The target was a PEGA domain-containing protein from Cytophagales.

Target sequence: MRRLVLLFLLASASSALAYDSGIAVQTEKGTTMQVYVNGKLYNKQPGKFVRVRSAPGLFHLEVKVLNPWNKQWYLVRKDIRVDKGFEFQYKVVFVNKTRPELRKVNQYPVYSRYFLNPSLYNKHPIT

Starting binder sequence: DNLSKKQAKDLKKVVKEAAEIIIELKKNGESKKTIKKNIKKLKKLVRAAINADDEDEFMMTILKLEELVHDMEQLLKELKEKKASQ

Predicted starting complex, target first:
């Protein structure tokens, strides 16, 4: 009985550790975005910041971003690699009035105690 | 100003962590100039969090506070390693 409960707890902890990486996406001031990862929308309301936990691996990042000049929505896509134990941080920038780009702006290790606060992430991890 | 209970809790937690590391930096002999610089950064980010226009700006500011805590943790680690090698 105790061995089965212990195995269940250890398996549960191992599953939690499978999401030991992360992706953060932000916009410039004055605009807003919706973020898709592997085709799944992570912020139903457009916003300026989306932060999600993930497994390490390859992800298809797609951002629908509002052009602040003509008020039209633009799409920008990037295949990204997220390393184990890191949060990879991206920013959507308009390099001119009609061309958005996704730029990697930072990566931070997630094993510090400050990255263990689940309330600071969107609730649905990337699988 | 008008932070939610959840926002205030999250902010207080990160600020407490930052303050604890600043105390440890002082104890381990970090320069007064560096201590003042990090306190100034901390105060600026706390003000930005309190004055955030929306939840997204609040969360981005919390991320910057988390980054400050991490950077100070690395500084403390390096300081302790230098002392241990002397």
């Amino acid at each position: 009985m105790r061995r089965l409960v212990l195995l269940f707890l250890l398996a549960s902890a191992s599953s939690a550790l499978a999401y030991d990486s992360g992706i953060a996406v932000q916009t410039e001031k004055g605009t807003t975005m919706q973020v898709y990862v592997n085709g799944k929308l992570y912020n139903k309301q457009p916003g300026k910041f989306v932060r999600v936990r993930s497994a390490p691996g390859l992800f298809h990042l797609e951002v629908k971003v509002l052009n602040p000049w003509n008020k039209q929505w633009y799409l920008v896509r990037k295949d990204i690699r997220v390393d184990k134990g890191f949060e990879f941080q991206y920013k959507v920038v308009f390099v001119n009035k009609t061309r958005p780009e996704l730029r990697k702006v930072n990566q931070y290790p997630v094993y510090s105690r400050y990255f263990l606060n689940p309330s600071l992430y969107n609730k649905h991890p990337i699988t | 100003d008008n932070l939610s209970k959840k926002q205030a809790k999250d902010l207080k937690k990160v600020v407490k962590e930052a303050a604890e590391i600043i105390i440890e930096l002082k104890k381990n002999g970090e320069s007064k100039k560096t201590i003042k610089k990090n306190i100034k950064k901390l105060k600026k980010l706390v003000r930005a969090a309190i004055n955030a226009d929306d939840e997204d700006e609040f969360m981005m500011t919390i991320l910057k506070l988390e980054e400050l805590v991490h950077d100070m943790e690395q500084l403390l680690k390096e300081l302790k390693e230098k002392k241990a090698s002397q």

All structures and binding outcomes described here were predicted by computation rather than measured in a laboratory.

## Mutant 1: positions 57 and 67

E57->D + E67->N ranked far higher than the starting design. Both substitutions shortened side chains on binder helix 3. D57 kept the salt bridge to target K48 without lying against it, while N67 preserved the hydrogen bond to target Q89 and the contact with Y108. Binder L63 newly reached target R51 and Q89, suggesting that the helix sat closer, though neither substitution could be credited alone. This mutant became the template, the design on which further substitutions were made.

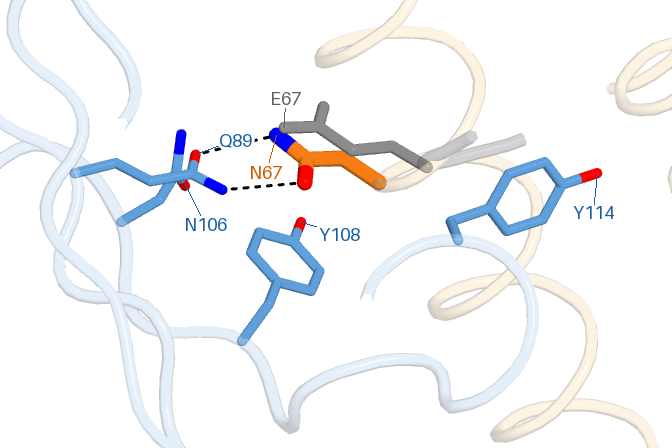
E67->N beside target Q89, N106 and Y108, with the old side chain gray, the new one orange and target residues blue. The close-ups each come from a single predicted structure, whose polar contacts are dashed; the discussion ignores those that don't recur across predictions.

## Mutant 2: positions 13 and 66

K13->A + E66->Y ranked far lower than the template and was dropped. On helix 1, alanine lost the packing and backbone hydrogen bond that K13 had made with target Y114. On helix 3, tyrosine exchanged a salt bridge to target R51 for packing against Y114 and L120. Binder D10 also lost its hydrogen bond to target N117, and binder L63 its contact with R51, so the bulky ring may have displaced its neighbors.

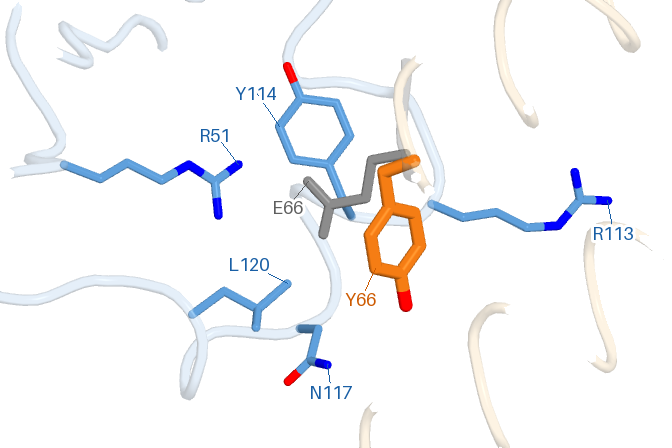
E66->Y among target R51, Y114, N117 and L120.

## Mutant 3: positions 17, 57 and 63

With E17->M + D57->K + L63->A, the design ranked much lower, and the template stayed. M17 on helix 1 added contact with target R113, but K57 gave up the salt bridge to target K48 and brought a like charge near it. A63 still touched target F49 but fell short of R51 and Q89. Either loss could plausibly explain the drop.

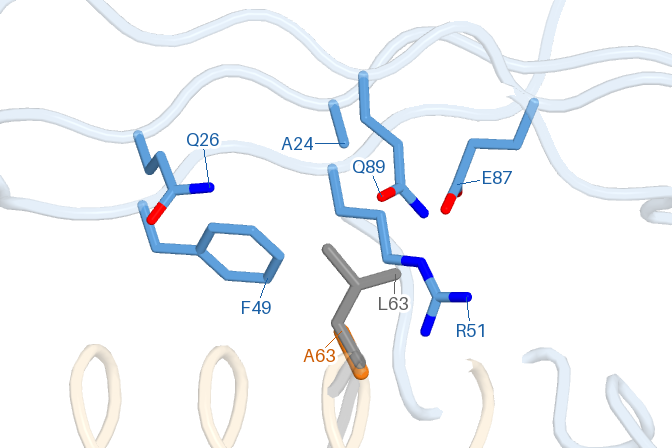
L63->A facing target F49, R51 and Q89.

## Mutant 4: position 56

The single substitution D56->N ranked far lower and was discarded. Near the start of helix 3, D56 had nestled against target G47, K48 and F49 and hydrogen-bonded to the K48 backbone. The mutant could not be placed reliably on the target. Since asparagine is nearly the same size, the negative charge or hydrogen-bond acceptance of the carboxylate probably mattered.

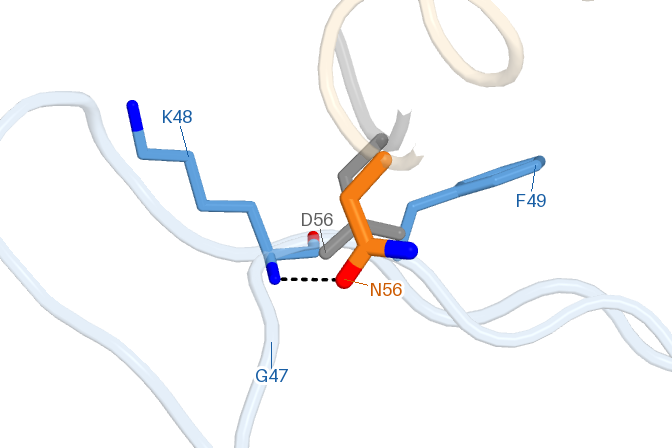
D56->N next to target G47, K48 and F49.

## Mutant 5: positions 6, 66 and 73

K6->L + E66->M + E73->M ranked much lower, leaving the template unchanged. L6 on helix 1 made fuller contact with target S119. On helix 3, M66 lay against target R51 and F115 without the salt bridge, and M73 replaced a hydrogen bond to target Y111 with packing. Binder L63 again lost R51, hinting that a large nonpolar residue at 66 disturbed this patch.

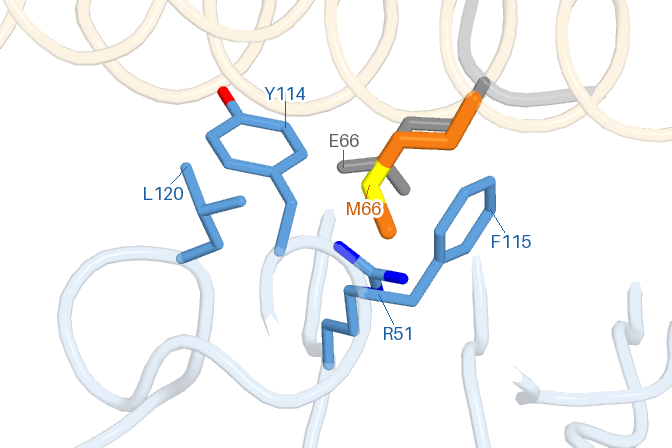
E66->M near target R51, Y114 and F115.

## Mutant 6: position 63

L63->M ranked higher and became the template. Methionine touched the same target residues as leucine, F49, R51 and Q89, so the contacts alone did not explain the gain. Its flexible, unbranched chain may have fitted that surface more comfortably.

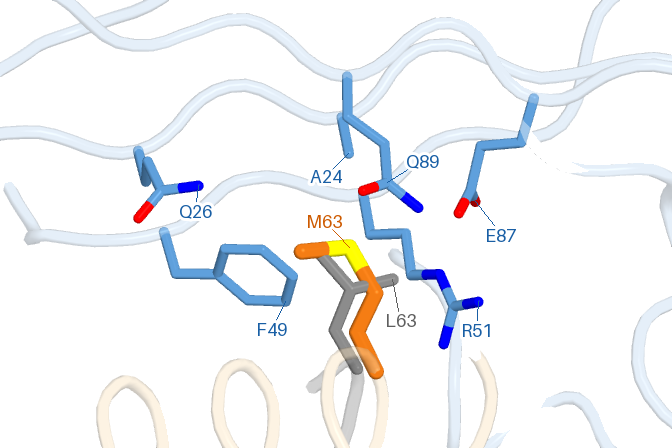
L63->M against target F49, R51 and Q89.

## Mutant 7: positions 6, 66 and 73

K6->Q + E66->G + E73->W ranked about level with the template and was not adopted. Q6 retained a hydrogen bond to target S119, and W73 rested on target Y111 without one. Glycine removed the salt bridge to target R51, while binder V14 and I62 gained contact with target Y114, and binder M60 with target K48. The salt bridge therefore seemed dispensable, at least where other packing could compensate.

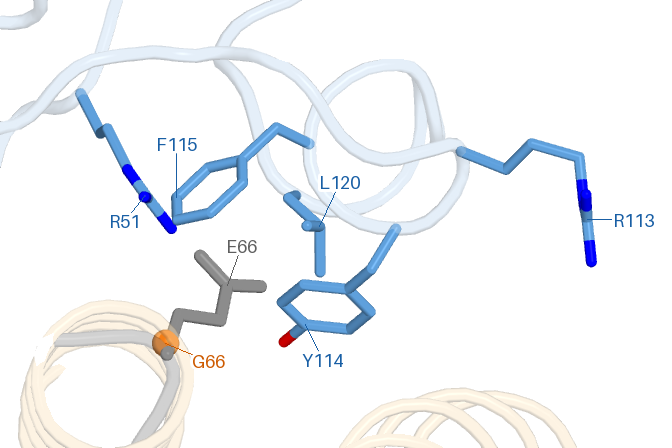
E66->G with target R51, Y114 and F115.

## Mutant 8: position 73

E73->V left the ranking essentially unchanged, and the template was kept. Valine lost the hydrogen bond and packing with target Y111, and binder H70 also parted from that ring. Contact with Y111 apparently contributed little.

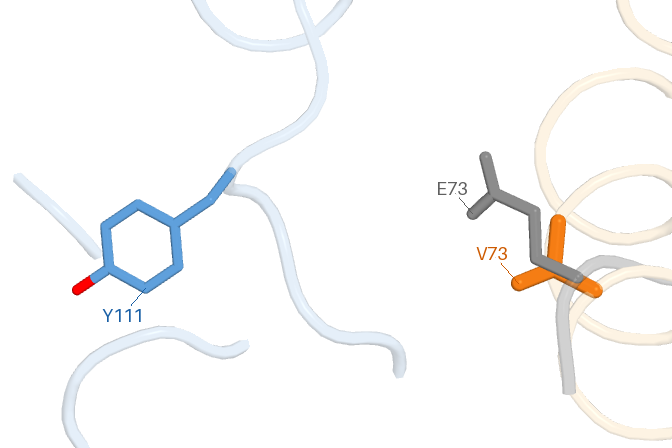
E73->V beside target Y111.

## Mutant 9: positions 53, 63 and 66

D53->T + M63->I + E66->F ranked far lower and was set aside. Loop residue D53 had lacked a stable target partner, whereas M63 and E66 had both met target R51. No dependable binding arrangement emerged, so new contacts could not be read. Branching at 63 or an aromatic ring at 66 may have crowded the center of the interface.

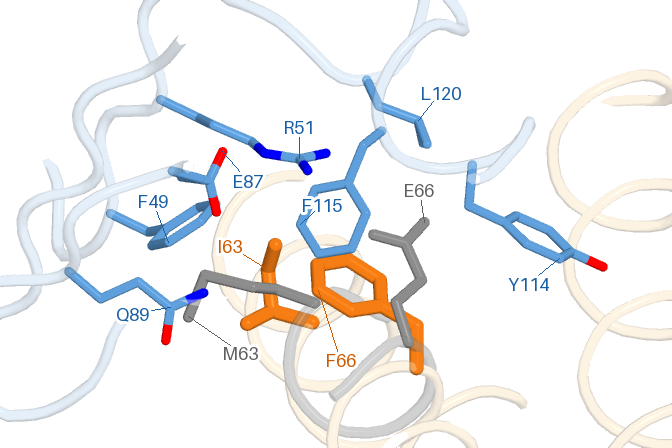
M63->I + E66->F among target F49, R51, Q89 and Y114.

## Mutant 10: positions 14 and 56

The pair V14->W + D56->E ranked lower and was not carried forward. W14 on helix 1 gained contact with target L116. E56 kept the backbone hydrogen bond to target K48 and still touched G47, but no longer lay against K48 or F49. With charge preserved, the extra length at 56 was a likely cost, although the tryptophan could have contributed.

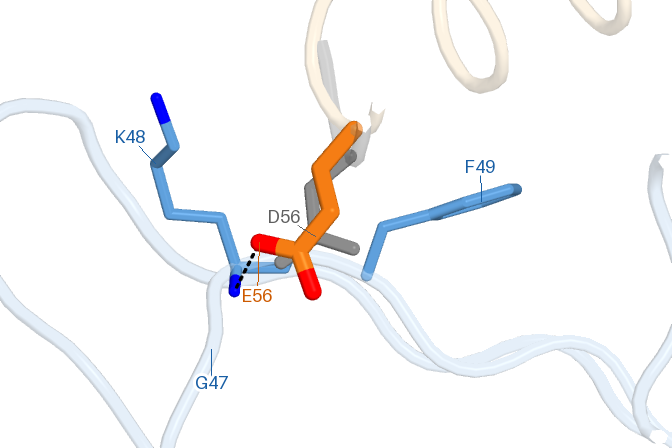
D56->E alongside target G47, K48 and F49.

## Mutant 11: positions 53, 67 and 71

D53->Y + N67->I + D71->M ranked far below the template, which remained in place. Beyond the loop change, this removed the helix 3 groups that had hydrogen-bonded to target Q89 (from N67) and Y108 (from D71). The mutant's placement was too uncertain to interpret, but losing those polar partners was a reasonable explanation.

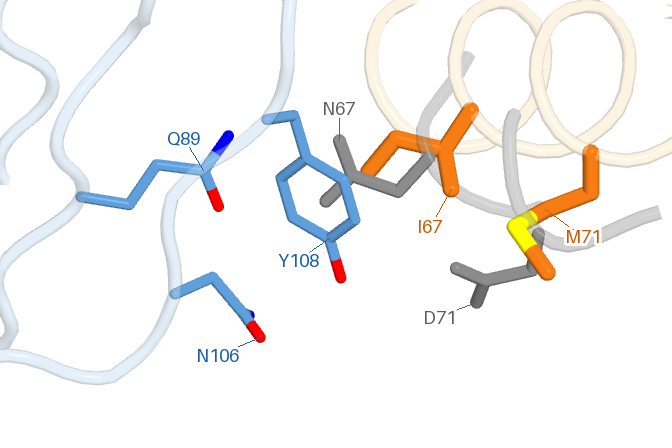
N67->I + D71->M near target Q89, N106 and Y108.

## Mutant 12: positions 17 and 70

After E17->M + H70->F, the design ranked about the same, and neither substitution was kept. M17 lost a salt bridge to target R113. On helix 3, F70 covered target Y108 and P109 as histidine had, but left Y111. Either ring seemed adequate there, and the R113 salt bridge appeared nonessential.

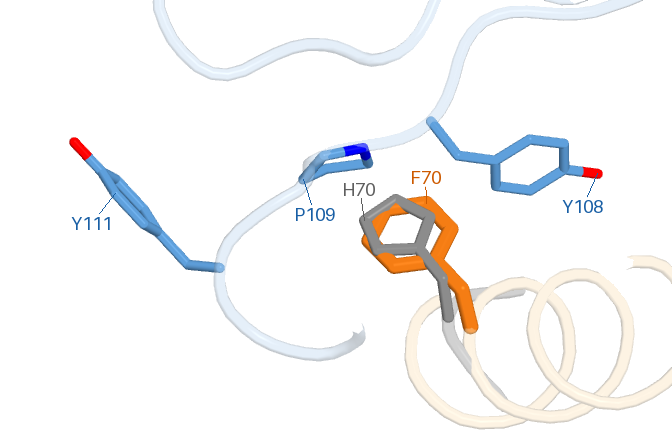
H70->F with target Y108, P109 and Y111.

## Mutant 13: positions 63 and 66

M63->K + E66->I ranked much lower and was rejected. The prediction gave no trustworthy complex. Judging from the template, lysine would have put a positive charge beside target R51 and the F49 ring, just as isoleucine removed the neighboring negative charge, a probably unfavorable combination.

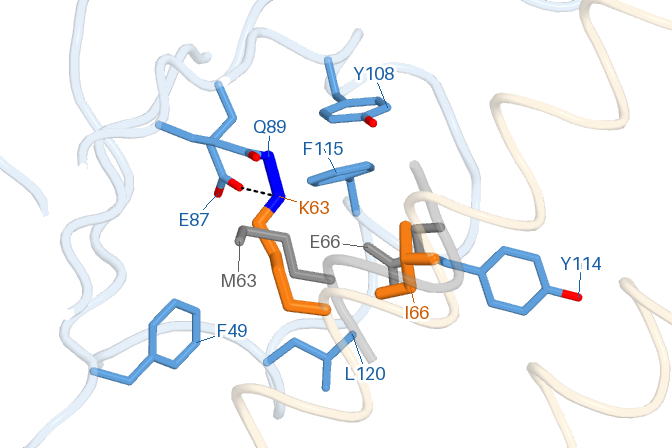
M63->K + E66->I amid target F49, Q89, Y114 and F115.

## Mutant 14: positions 56, 60 and 71

D56->I + M60->Y + D71->Q ranked far lower, so the template stood. In helix 3, D56 had bonded to the target K48 backbone, M60 had touched target Q26 and F49, and D71 had bonded to target Y108. The mutant's own contacts could not be established. Given mutant 4, losing D56 might have been enough, leaving the other substitutions hard to judge.

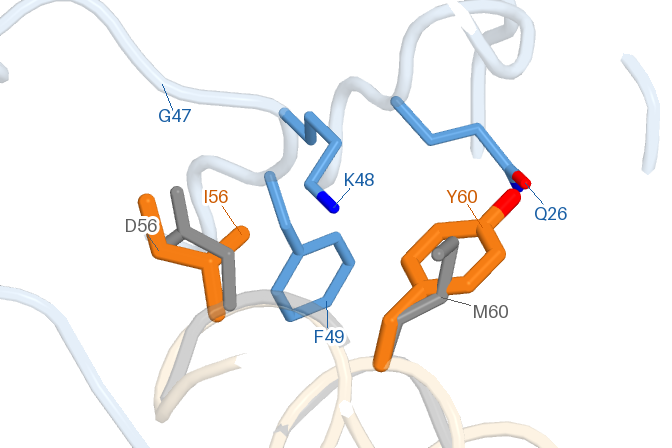
D56->I + M60->Y laid onto the template's pose, with target Q26, G47, K48 and F49.

## Mutant 15: positions 60, 66 and 73

M60->I + E66->Q + E73->D ranked higher, and all three entered the template. I60 retained target Q26 and F49 and added K48. Q66 traded the salt bridge for hydrogen bonds to target R51 and the Y114 backbone, and leaned on F115. D73 moved its hydrogen bond and packing from target Y111 to Y114, which binder E17 and I21 also now touched. This gathering around Y114 may have outweighed the lost links from binder K6 to target S119 and from E17 to target R113, though no substitution was tested alone.

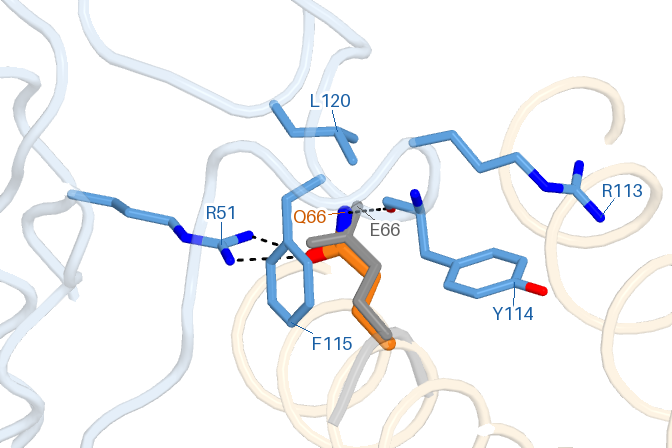
E66->Q among target R51, Y114 and F115.

## Mutant 16: position 67

On its own, N67->V ranked far lower and was abandoned. Valine still met target Y108 but could not hydrogen-bond to Q89, and binder I60 slipped away from target K48. This supported a need for a polar side chain at 67, although valine's branching may also have suited the helix poorly.

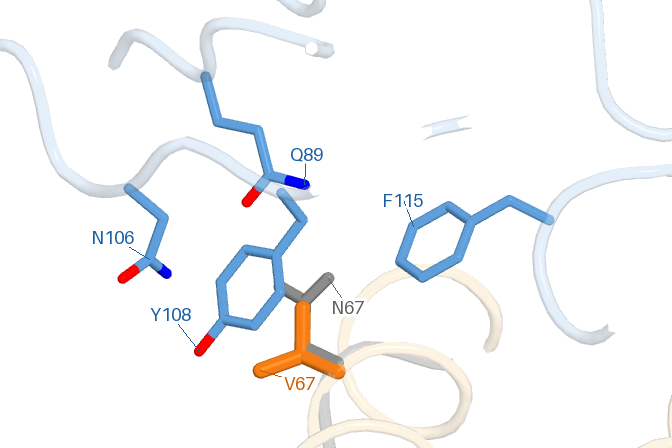
N67->V facing target Q89, N106 and Y108.

## Mutant 17: position 21

I21->L ranked on a par with the template and was not retained. On helix 1, isoleucine had rested against target Y114, whereas leucine only grazed it. That contact seemed to carry little weight.

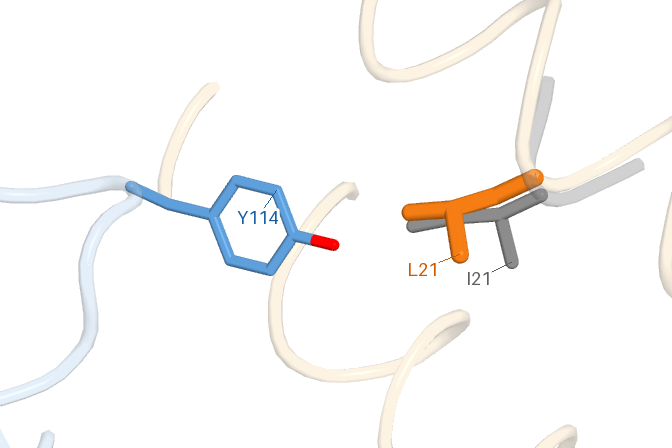
I21->L near target Y114.

## The final design and what the predictions favored

Mutant 15 was the best design overall and ranked far higher than the start, with a confidently predicted interface. It carried E57->D + M60->I + L63->M + E66->Q + E67->N + E73->D, all on helix 3.

Final binder sequence: DNLSKKQAKDLKKVVKEAAEIIIELKKNGESKKTIKKNIKKLKKLVRAAINADDEDDFMITIMKLQNLVHDMDQLLKELKEKKASQ

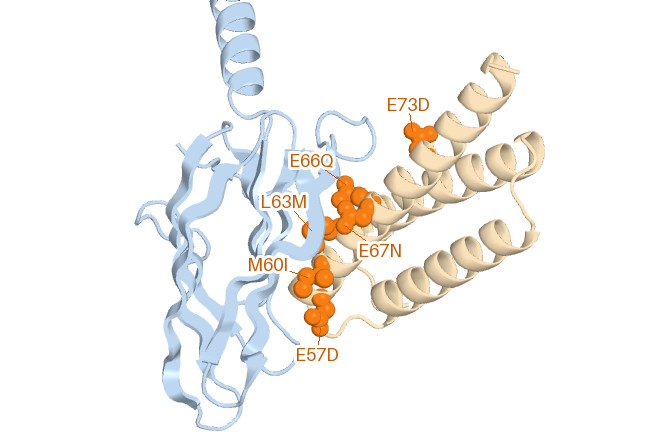
The final complex, with the target pale blue, the binder pale orange and side chains that differ from the start as orange spheres.

The predictions favored a binding helix with an acidic start, a hydrophobic middle and a polar end. At the start, binder D56 fitted against target G47, K48 and F49, while D54 and D57 paired with the charge of K48. In the middle, binder M59, I60, I62 and M63 covered target F49 and L120, with methionine preferred over leucine at 63. Further along, the favored side chains were hydrogen-bonding ones: binder Q66 for target R51 and the Y114 backbone, N67 for target Q89, D71 for target Y108 and D73 for target Y114. Binder positions 17, 21, 70 and 73 tolerated some change.

The clearest things to avoid, for predicted binding, were neutralizing D56 and replacing N67 with a nonpolar residue. Combined substitutions also argued, less directly, against a longer acid at 56, a positive charge at 57 or 63, a very small residue at 63, and large hydrophobic or aromatic side chains at 66.